Sidechain swaps in a minibinder against a DUF2750 protein

The target was a DUF2750 domain-containing protein from Motiliproteus sp. MSK22-1, possibly one domain of it. Its site combined a strand edge, neighbouring loops and a helical face of mixed hydrophobic and acidic residues. All structures and binding effects here were predicted, and however plausible, none was measured.

Target sequence: MPYRLEDGQLESLLALSSEERYRHFLEKVADWEQLWGARDEQGWLVQATSTNQAYISLWPHPAFATDAIRRHFPGNFEEEIDFEYLLNEWLPLLKQENIKISIFPDRQWHSVLVDVEKFESDLRQEMKKYQ

Starting binder, 93 residues: DEDIFYVSALFERRDDDDEDDDDIIRRAIRFAERAVNRVERENGANYRIRYIYIRRVRVDDDDDDDSSVWYIVYVVLVRDDDDDDDDDVDVFN

In silico complex, binder last:
């Protein structure tokens, strides 16, 4: 179950800069061990930049993802990724395949785009605060 | 305004171990058809599937039978040419 998110928090957090949303993502995911990606019935959405850099998008709460997905990728939906599965299966896969991570996109799908190695390092550093 | 679109997805192997090549191809075609519909809607033009490329990827981080199999699906969509008298969609593994 997602952590409680009040209506005013939804809009104020989406209005943060991409860098501020990145820090917020790390804080929430390290604390709650919950995150969401975008997918359809067949598989997880992979996007590419104009220079052909592949990436996937992740959110710390499904409410942040709903409007962005509905607006840009109708037929797709947010789905939770198990935290241990992220660490043990997703991150090695993404690193091996040179797929970057779009962290906490806003409704226009703007976000920090981060290398898997940097993301894992930042996340594990944040996780130390909860041990 | 674009003549070519590239779309991609990551597929997990479904829970059953018996998902065969035909099952994966069917999933990829369904994904590609949804992508055509979206791209046509967003661009106000007709597109067709030119290629579907499926790459099988193994991720082996554990020393037991928990090795994961994933597929990366790449779809190439091209603007539909009304004077074309042939459809040459190909699916690759």
């Amino acid at each position: 179950m997602p952590y409680r998110l009040e209506d005013g928090q939804l809009e104020s957090l989406l209005a943060l800069s991409s860098e501020e949303r990145y820090r917020h993502f790390l804080e929430k995911v390290a604390d709650w061990e919950q995150l969401w990606g975008a997918r359809d019935e067949q598989g997880w959405l992979v996007q590419a930049t104009s220079t052909n850099q592949a990436y996937i998008s992740l959110w710390p709460h499904p409410a942040f993802a709903t409007d962005a997905i509905r607006r840009h990728f109708p037929g797709n939906f947010e789905e939770e990724i198990d935290f241990e599965y992220l660490l043990n299966e997703w991150l090695p896969l993404l690193k091996q395949e040179n797929i970057k991570i779009s962290i906490f996109p806003d409704r226009q799908w703007h976000s920090v785009l981060v290398d898997v190695e940097k993301f894992e390092s930042d996340l594990r550093q944040e996780m130390k605060k909860y041990q | 305004d674009e003549d070519i679109f590239y779309v991609s997805a990551l597929f997990e192997r479904r829970d059953d171990d018996d998902e065969d090549d035909d099952d994966i191809i069917r999933r990829a075609i369904r994904f590609a058809e949804r992508a055509v519909n979206r791209v046509e809607r967003e661009n106000g033009a007709n597109y067709r599937i030119r290629y579907i490329y499926i790459r099988r990827v193994r991720v082996d981080d554990d020393d037991d039978d928990d090795s994961s199999v994933w597929y990366i699906v790449y779809v190439v969509l091209v603007r539909d040419d009304d004077d074309d008298d042939d459809d040459d969609v190909d699916v690759f593994n």

The binder's first strand paired with target Trp44 and Val46, its helix lay against target Gln42, and its other strands faced the target's helical stretch from Tyr85 to Glu97. Every swap was in the binder, and each mutant was compared with the parent sequence, the best design up to then.

The first mutant combined Glu12Ile, Val59Phe and Asp61Leu, and computed binding went down sharply. Binder Glu12 had formed a salt bridge with target Arg39 and a hydrogen bond to Tyr85, neither possible for isoleucine. Binder Val59 had rested on target Leu93, where phenylalanine may have been too bulky, and Asp61 had only grazed target Asn88. No reliable pose emerged to separate these effects.

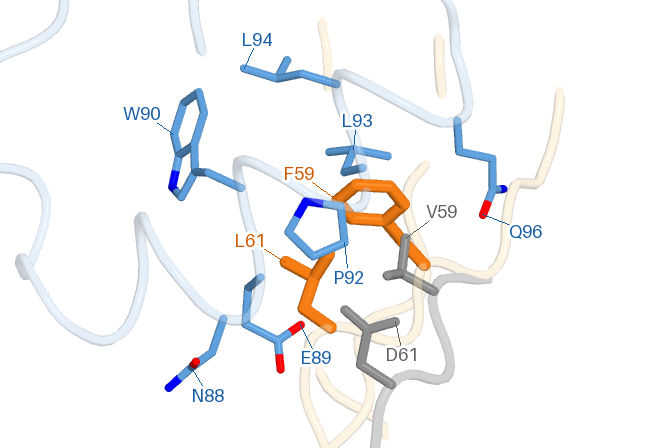
Val59Phe and Asp61Leu overlaid on the earlier pose near target Asn88 and Leu93, with old side chains gray, new ones orange and target residues blue. Only one of the repeated predictions is pictured each time, with dashes for its possible hydrogen bonds; the description keeps to bonds found in a majority of the models.

With Ile4Glu and Phe11Ile, computed binding went down. Binder position 4 made no lasting contact either way. Phe11, on the first strand, had packed against target Gln42 and Gly43, which isoleucine hardly reached. Elsewhere, binder Glu12 lost its salt bridge, Ser68 lost its hydrogen bond to target Glu89, and Arg27 came near the like-charged target Arg39.

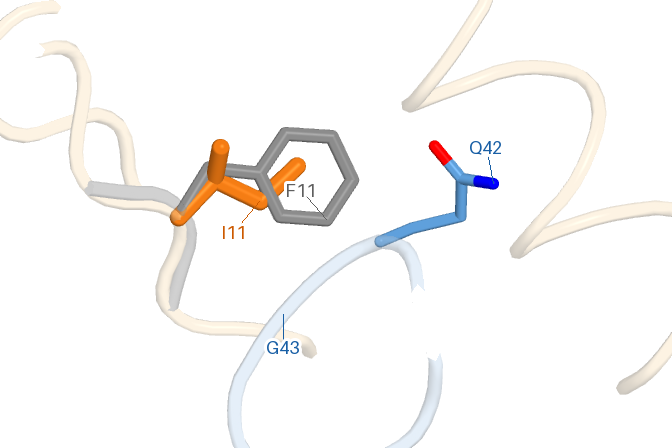
Phe11Ile beside target Gln42 and Gly43.

Glu42Leu with Val57Ile sent computed binding far down. Binder Glu42, in the helix, had brushed target His72, and Val57, on the second strand, had packed against target Glu97. The mutant had no trustworthy pose, and those modest contacts did not explain the drop.

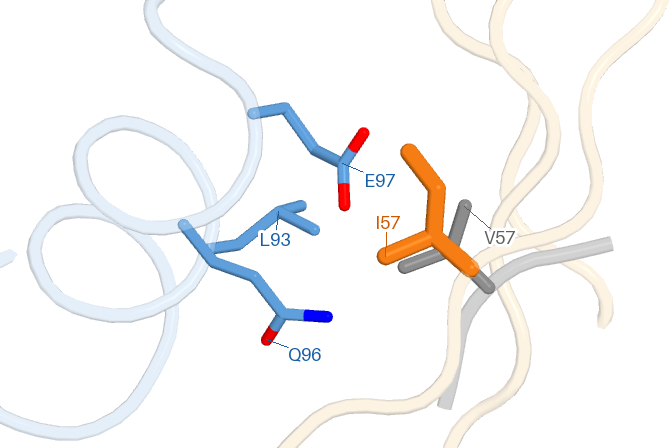
Val57Ile near target Leu93, Gln96 and Glu97.

Computed binding also went down for Phe11Val with Val57Ile. Binder Ile57 reached target Leu93 as well as Glu97, but Val11 scarcely touched target Gln42 and Gly43, and the same Glu12 salt bridge and Ser68 hydrogen bond disappeared. Two branched replacements had now given similar losses, suggesting that a broad ring better covered the surface at glycine, which has no side chain.

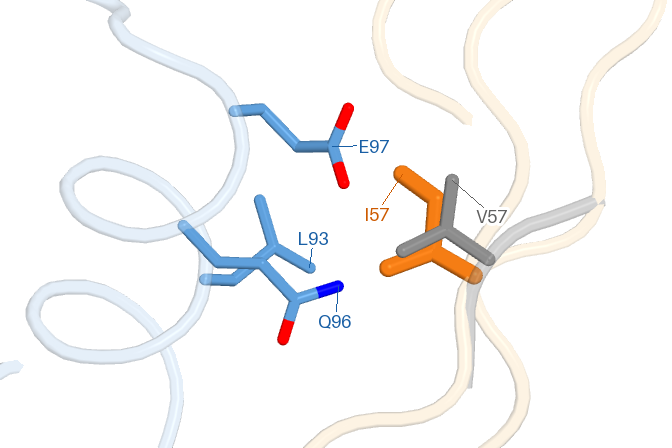
Val57Ile beside target Leu93 and Glu97.

Arg14Tyr, Arg55Val and Val57Trp together took computed binding steeply down. Binder Arg14, in a loop, had hydrogen-bonded to target Gln42, and Arg55 had paired with target Glu97. Valine could not keep that salt bridge, and tryptophan may have crowded the same spot, but no dependable pose was found.

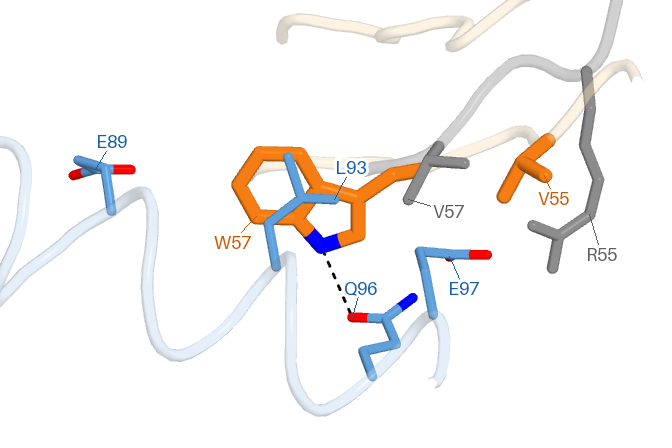
Val57Trp and Arg55Val near target Leu93 and Glu97.

Ser8Asn and Arg58Tyr left computed binding about level. Binder Asn8 kept serine's packing and backbone hydrogen bond with target Val46, and Tyr58 kept the backbone bond to target Gln96. Such bonds do not directly use the side chain, which probably explained the tolerance. The parent sequence remained the starting design.

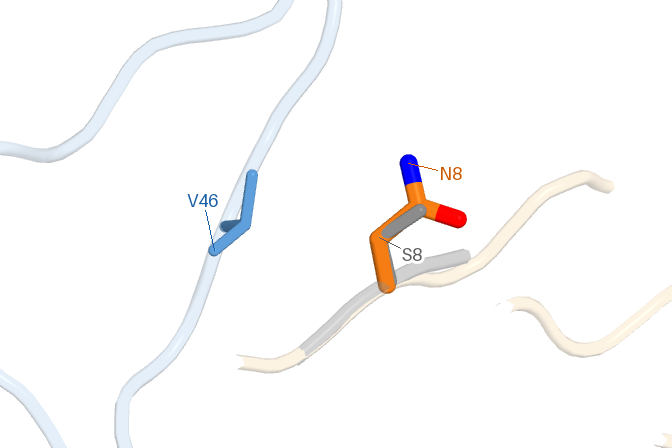
Ser8Asn beside target Val46.

For Phe31Tyr with Asp61Asn, computed binding went up. Binder Tyr31, in the helix, packed on target Gln42 as phenylalanine had. In the loop, Asp61 had barely met target Asn88, whereas Asn61 hydrogen-bonded to its backbone and to target Glu89. Exchanging a negative charge for a hydrogen-bond donor plausibly suited this acidic patch, although neither swap was tested alone. The gain came despite losing binder Glu12's salt bridge, and both swaps entered the parent sequence.

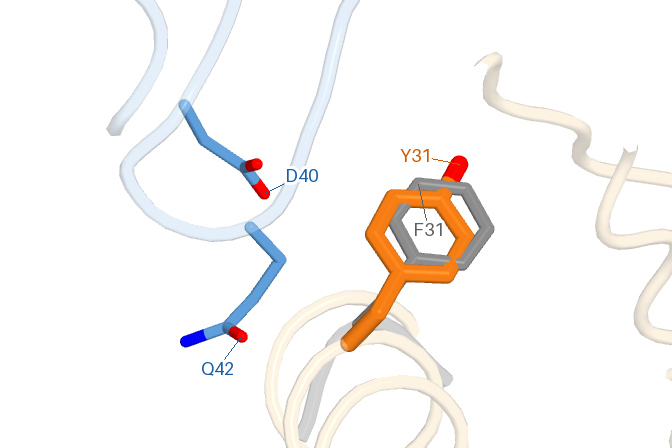
Phe31Tyr beside target Asp40 and Gln42.

Pairing Phe11Ile with Asp62Arg drove computed binding a long way down. Binder Asp62, in a loop, had held no stable contact, while the ring covering target Gln42 and Gly43 was again removed. That made position 11 the likelier cause, though the pose was too uncertain to confirm it.

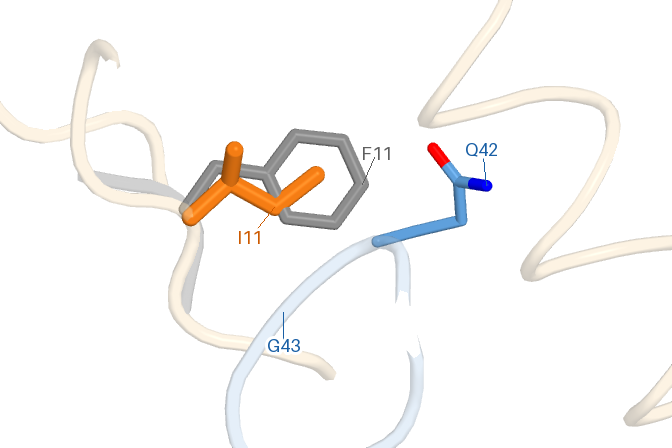
Phe11Ile near target Gln42 and Gly43.

The mutant with Arg34Pro, Arg55Val and Ser68Phe went far down in computed binding. Binder Arg34 and Arg55 had formed salt bridges with target Glu41 and Glu97, respectively, and Ser68, on the third strand, had hydrogen-bonded to target Glu89. None of the new side chains could do this, and proline may also have disturbed the helix. No convincing pose remained.

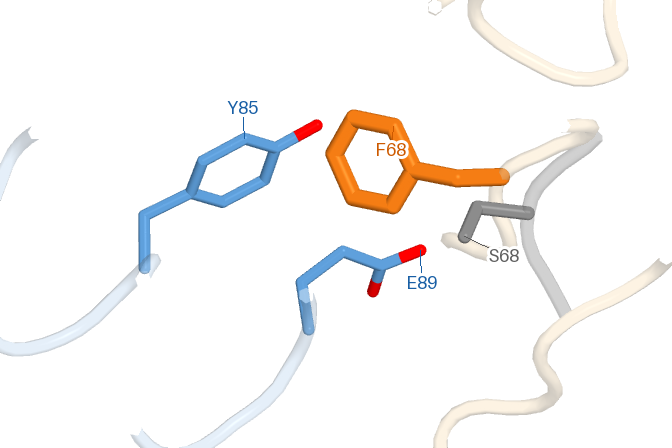
Ser68Phe overlaid on the earlier pose near target Tyr85 and Glu89.

After Arg30Asn and Ile72Ala, computed binding went down heavily. Binder Asn30 still packed on target Gln42, as arginine had, but Ala72 lost isoleucine's contact with target Glu97. That seemed little for so large a fall. Alanine might also have weakened packing around the binder's third strand.

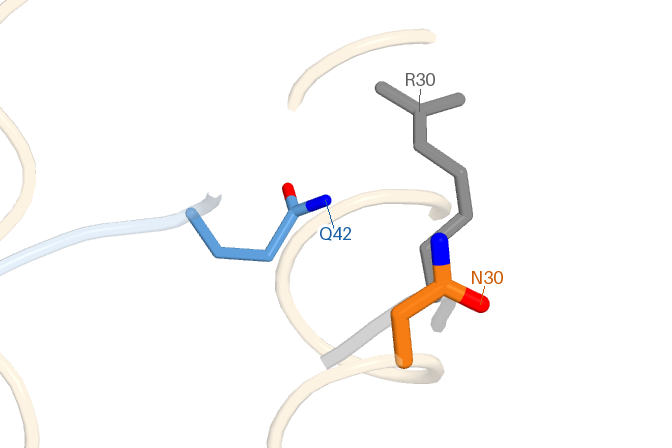
Arg30Asn beside target Gln42.

Glu42Leu, Val57Ile and Asp63Gly moved computed binding up. Binder Glu42 had skimmed target His72 and Pro74, whereas leucine packed on Pro74, a natural hydrophobic partner. Ile57 added target Leu93 to its contact with Glu97, while binder Ile72 left Glu97. Loop position 63 had no persistent contact before or after. The first two swaps had fared badly on the starting design, so Gly63 or the Tyr31 and Asn61 background presumably mattered. All three were carried into the parent sequence.

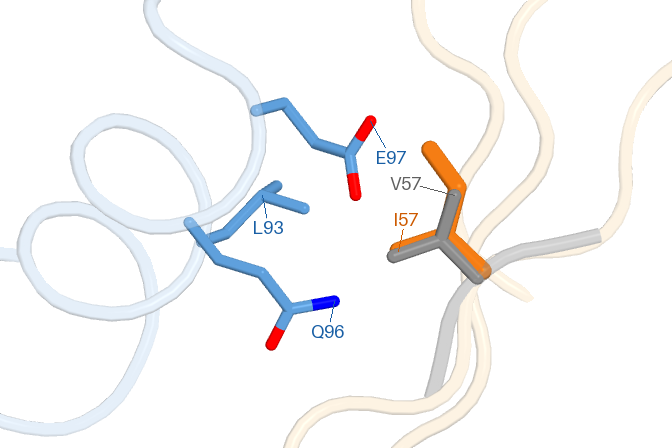
Val57Ile against target Leu93 and Glu97.

Ser8Phe with Trp70Asn brought computed binding sharply down, leaving no credible pose. Binder Trp70 had packed against target Tyr85, Glu89, Trp90 and Leu93 and hydrogen-bonded to Glu89. Small, polar asparagine was unlikely to fill that space. Phenylalanine might also have crowded the strand pairing at target Val46.

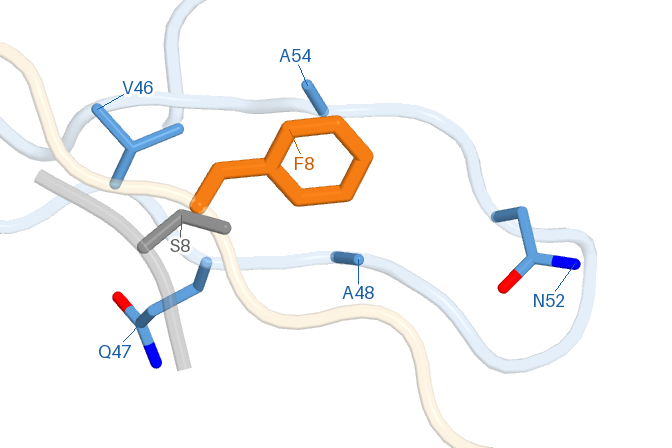
Ser8Phe near target Val46, Gln47 and Ala48.

Computed binding went far down with Ser8Val and Ala9Met. Binder Ser8 had paired with target Val46, and Ala9 had lightly touched target Gly43, Trp44 and Val46. Branching or extra length may have kept the strands apart, but the pose was unresolved.

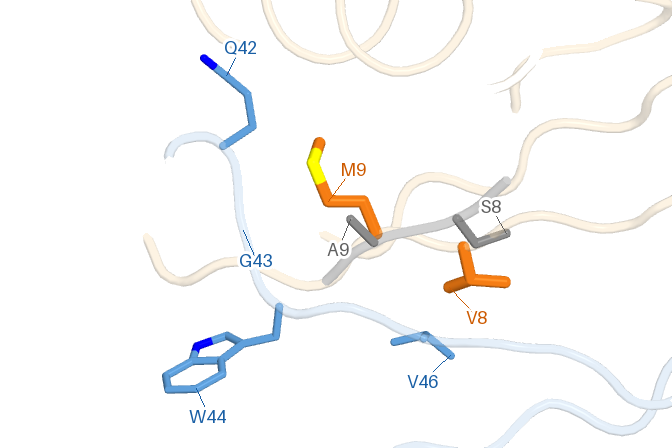
Ser8Val and Ala9Met near target Gly43, Trp44 and Val46.

Ser8Lys, Arg27Tyr and Arg55Glu likewise pushed computed binding far down, with no well-defined pose. Besides altering the residue paired with target Val46, they replaced binder Arg27, which had packed on target Gln42 and hydrogen-bonded to its backbone. Glu55 would also be expected to repel target Glu97, its former salt-bridge partner.

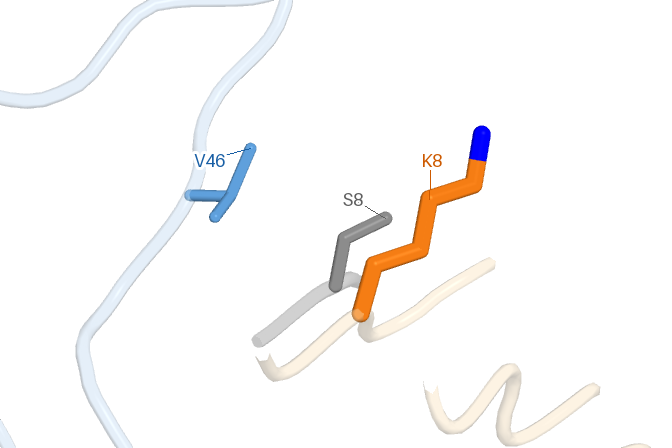
Ser8Lys overlaid on the earlier pose beside target Val46.

With Ala9Met and Leu10Gln, computed binding went down steeply and the pose became uncertain. Binder Leu10 had made a backbone hydrogen bond with target Trp44 and packed on Val46 and Leu93. Polar glutamine probably suited that greasy patch poorly, although Met9, replacing a lightly touching alanine, could have shared the blame.

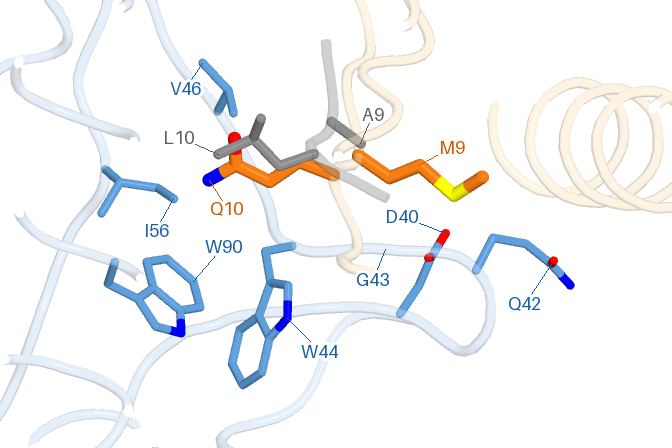
Leu10Gln and Ala9Met overlaid on the earlier pose near target Trp44, Val46 and Trp90.

Asp62Arg and Ile72Leu took computed binding up. Neither binder position had held a steady contact in the parent sequence. Afterwards, Arg62 grazed target Asn88 and Leu72 grazed target Val46, too little to explain the gain. A positive charge near the acidic helix may have helped. Both swaps were kept.

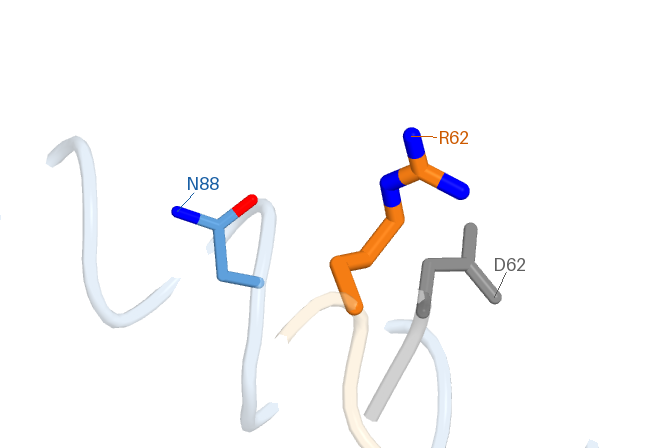
Asp62Arg beside target Asn88.

That mutant was the best overall, with a confidently modelled interface and computed binding far above the start. It carried Phe31Tyr, Glu42Leu, Val57Ile, Asp61Asn, Asp62Arg, Asp63Gly and Ile72Leu.

Final binder: DEDIFYVSALFERRDDDDEDDDDIIRRAIRYAERAVNRVERLNGANYRIRYIYIRRIRVDNRGDDDSSVWYLVYVVLVRDDDDDDDDDVDVFN

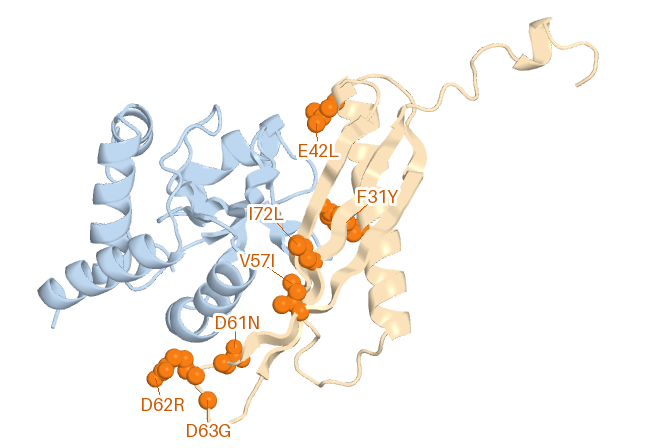
The final complex, with the target pale blue, the binder pale orange and side chains differing from the start as orange spheres.

The predictions favored a binder that paired its backbone with target Trp44 and Val46, using a compact polar residue at position 8, alanine at 9 and leucine at 10. They favored Phe11 over target Gln42 and Gly43, Trp70 against target Tyr85, Trp90 and Leu93, aliphatic residues at 57 and 59 on target Leu93, and Leu42 on target Pro74. Around this core, binder Arg27, Arg30 and Tyr31 met target Gln42, arginines at 34 and 55 matched target Glu41 and Glu97, and Asn61 and Ser68 hydrogen-bonded to target Glu89.

The predictions argued against smaller branched residues at binder position 11, extra bulk at 8 and 9, aromatics at 57 or 59, polar replacements at 10 or 70, alanine at 72 and loss of the positive charge at 55. Because swaps always came in groups, and some fared differently in different company, each preference remained an inference.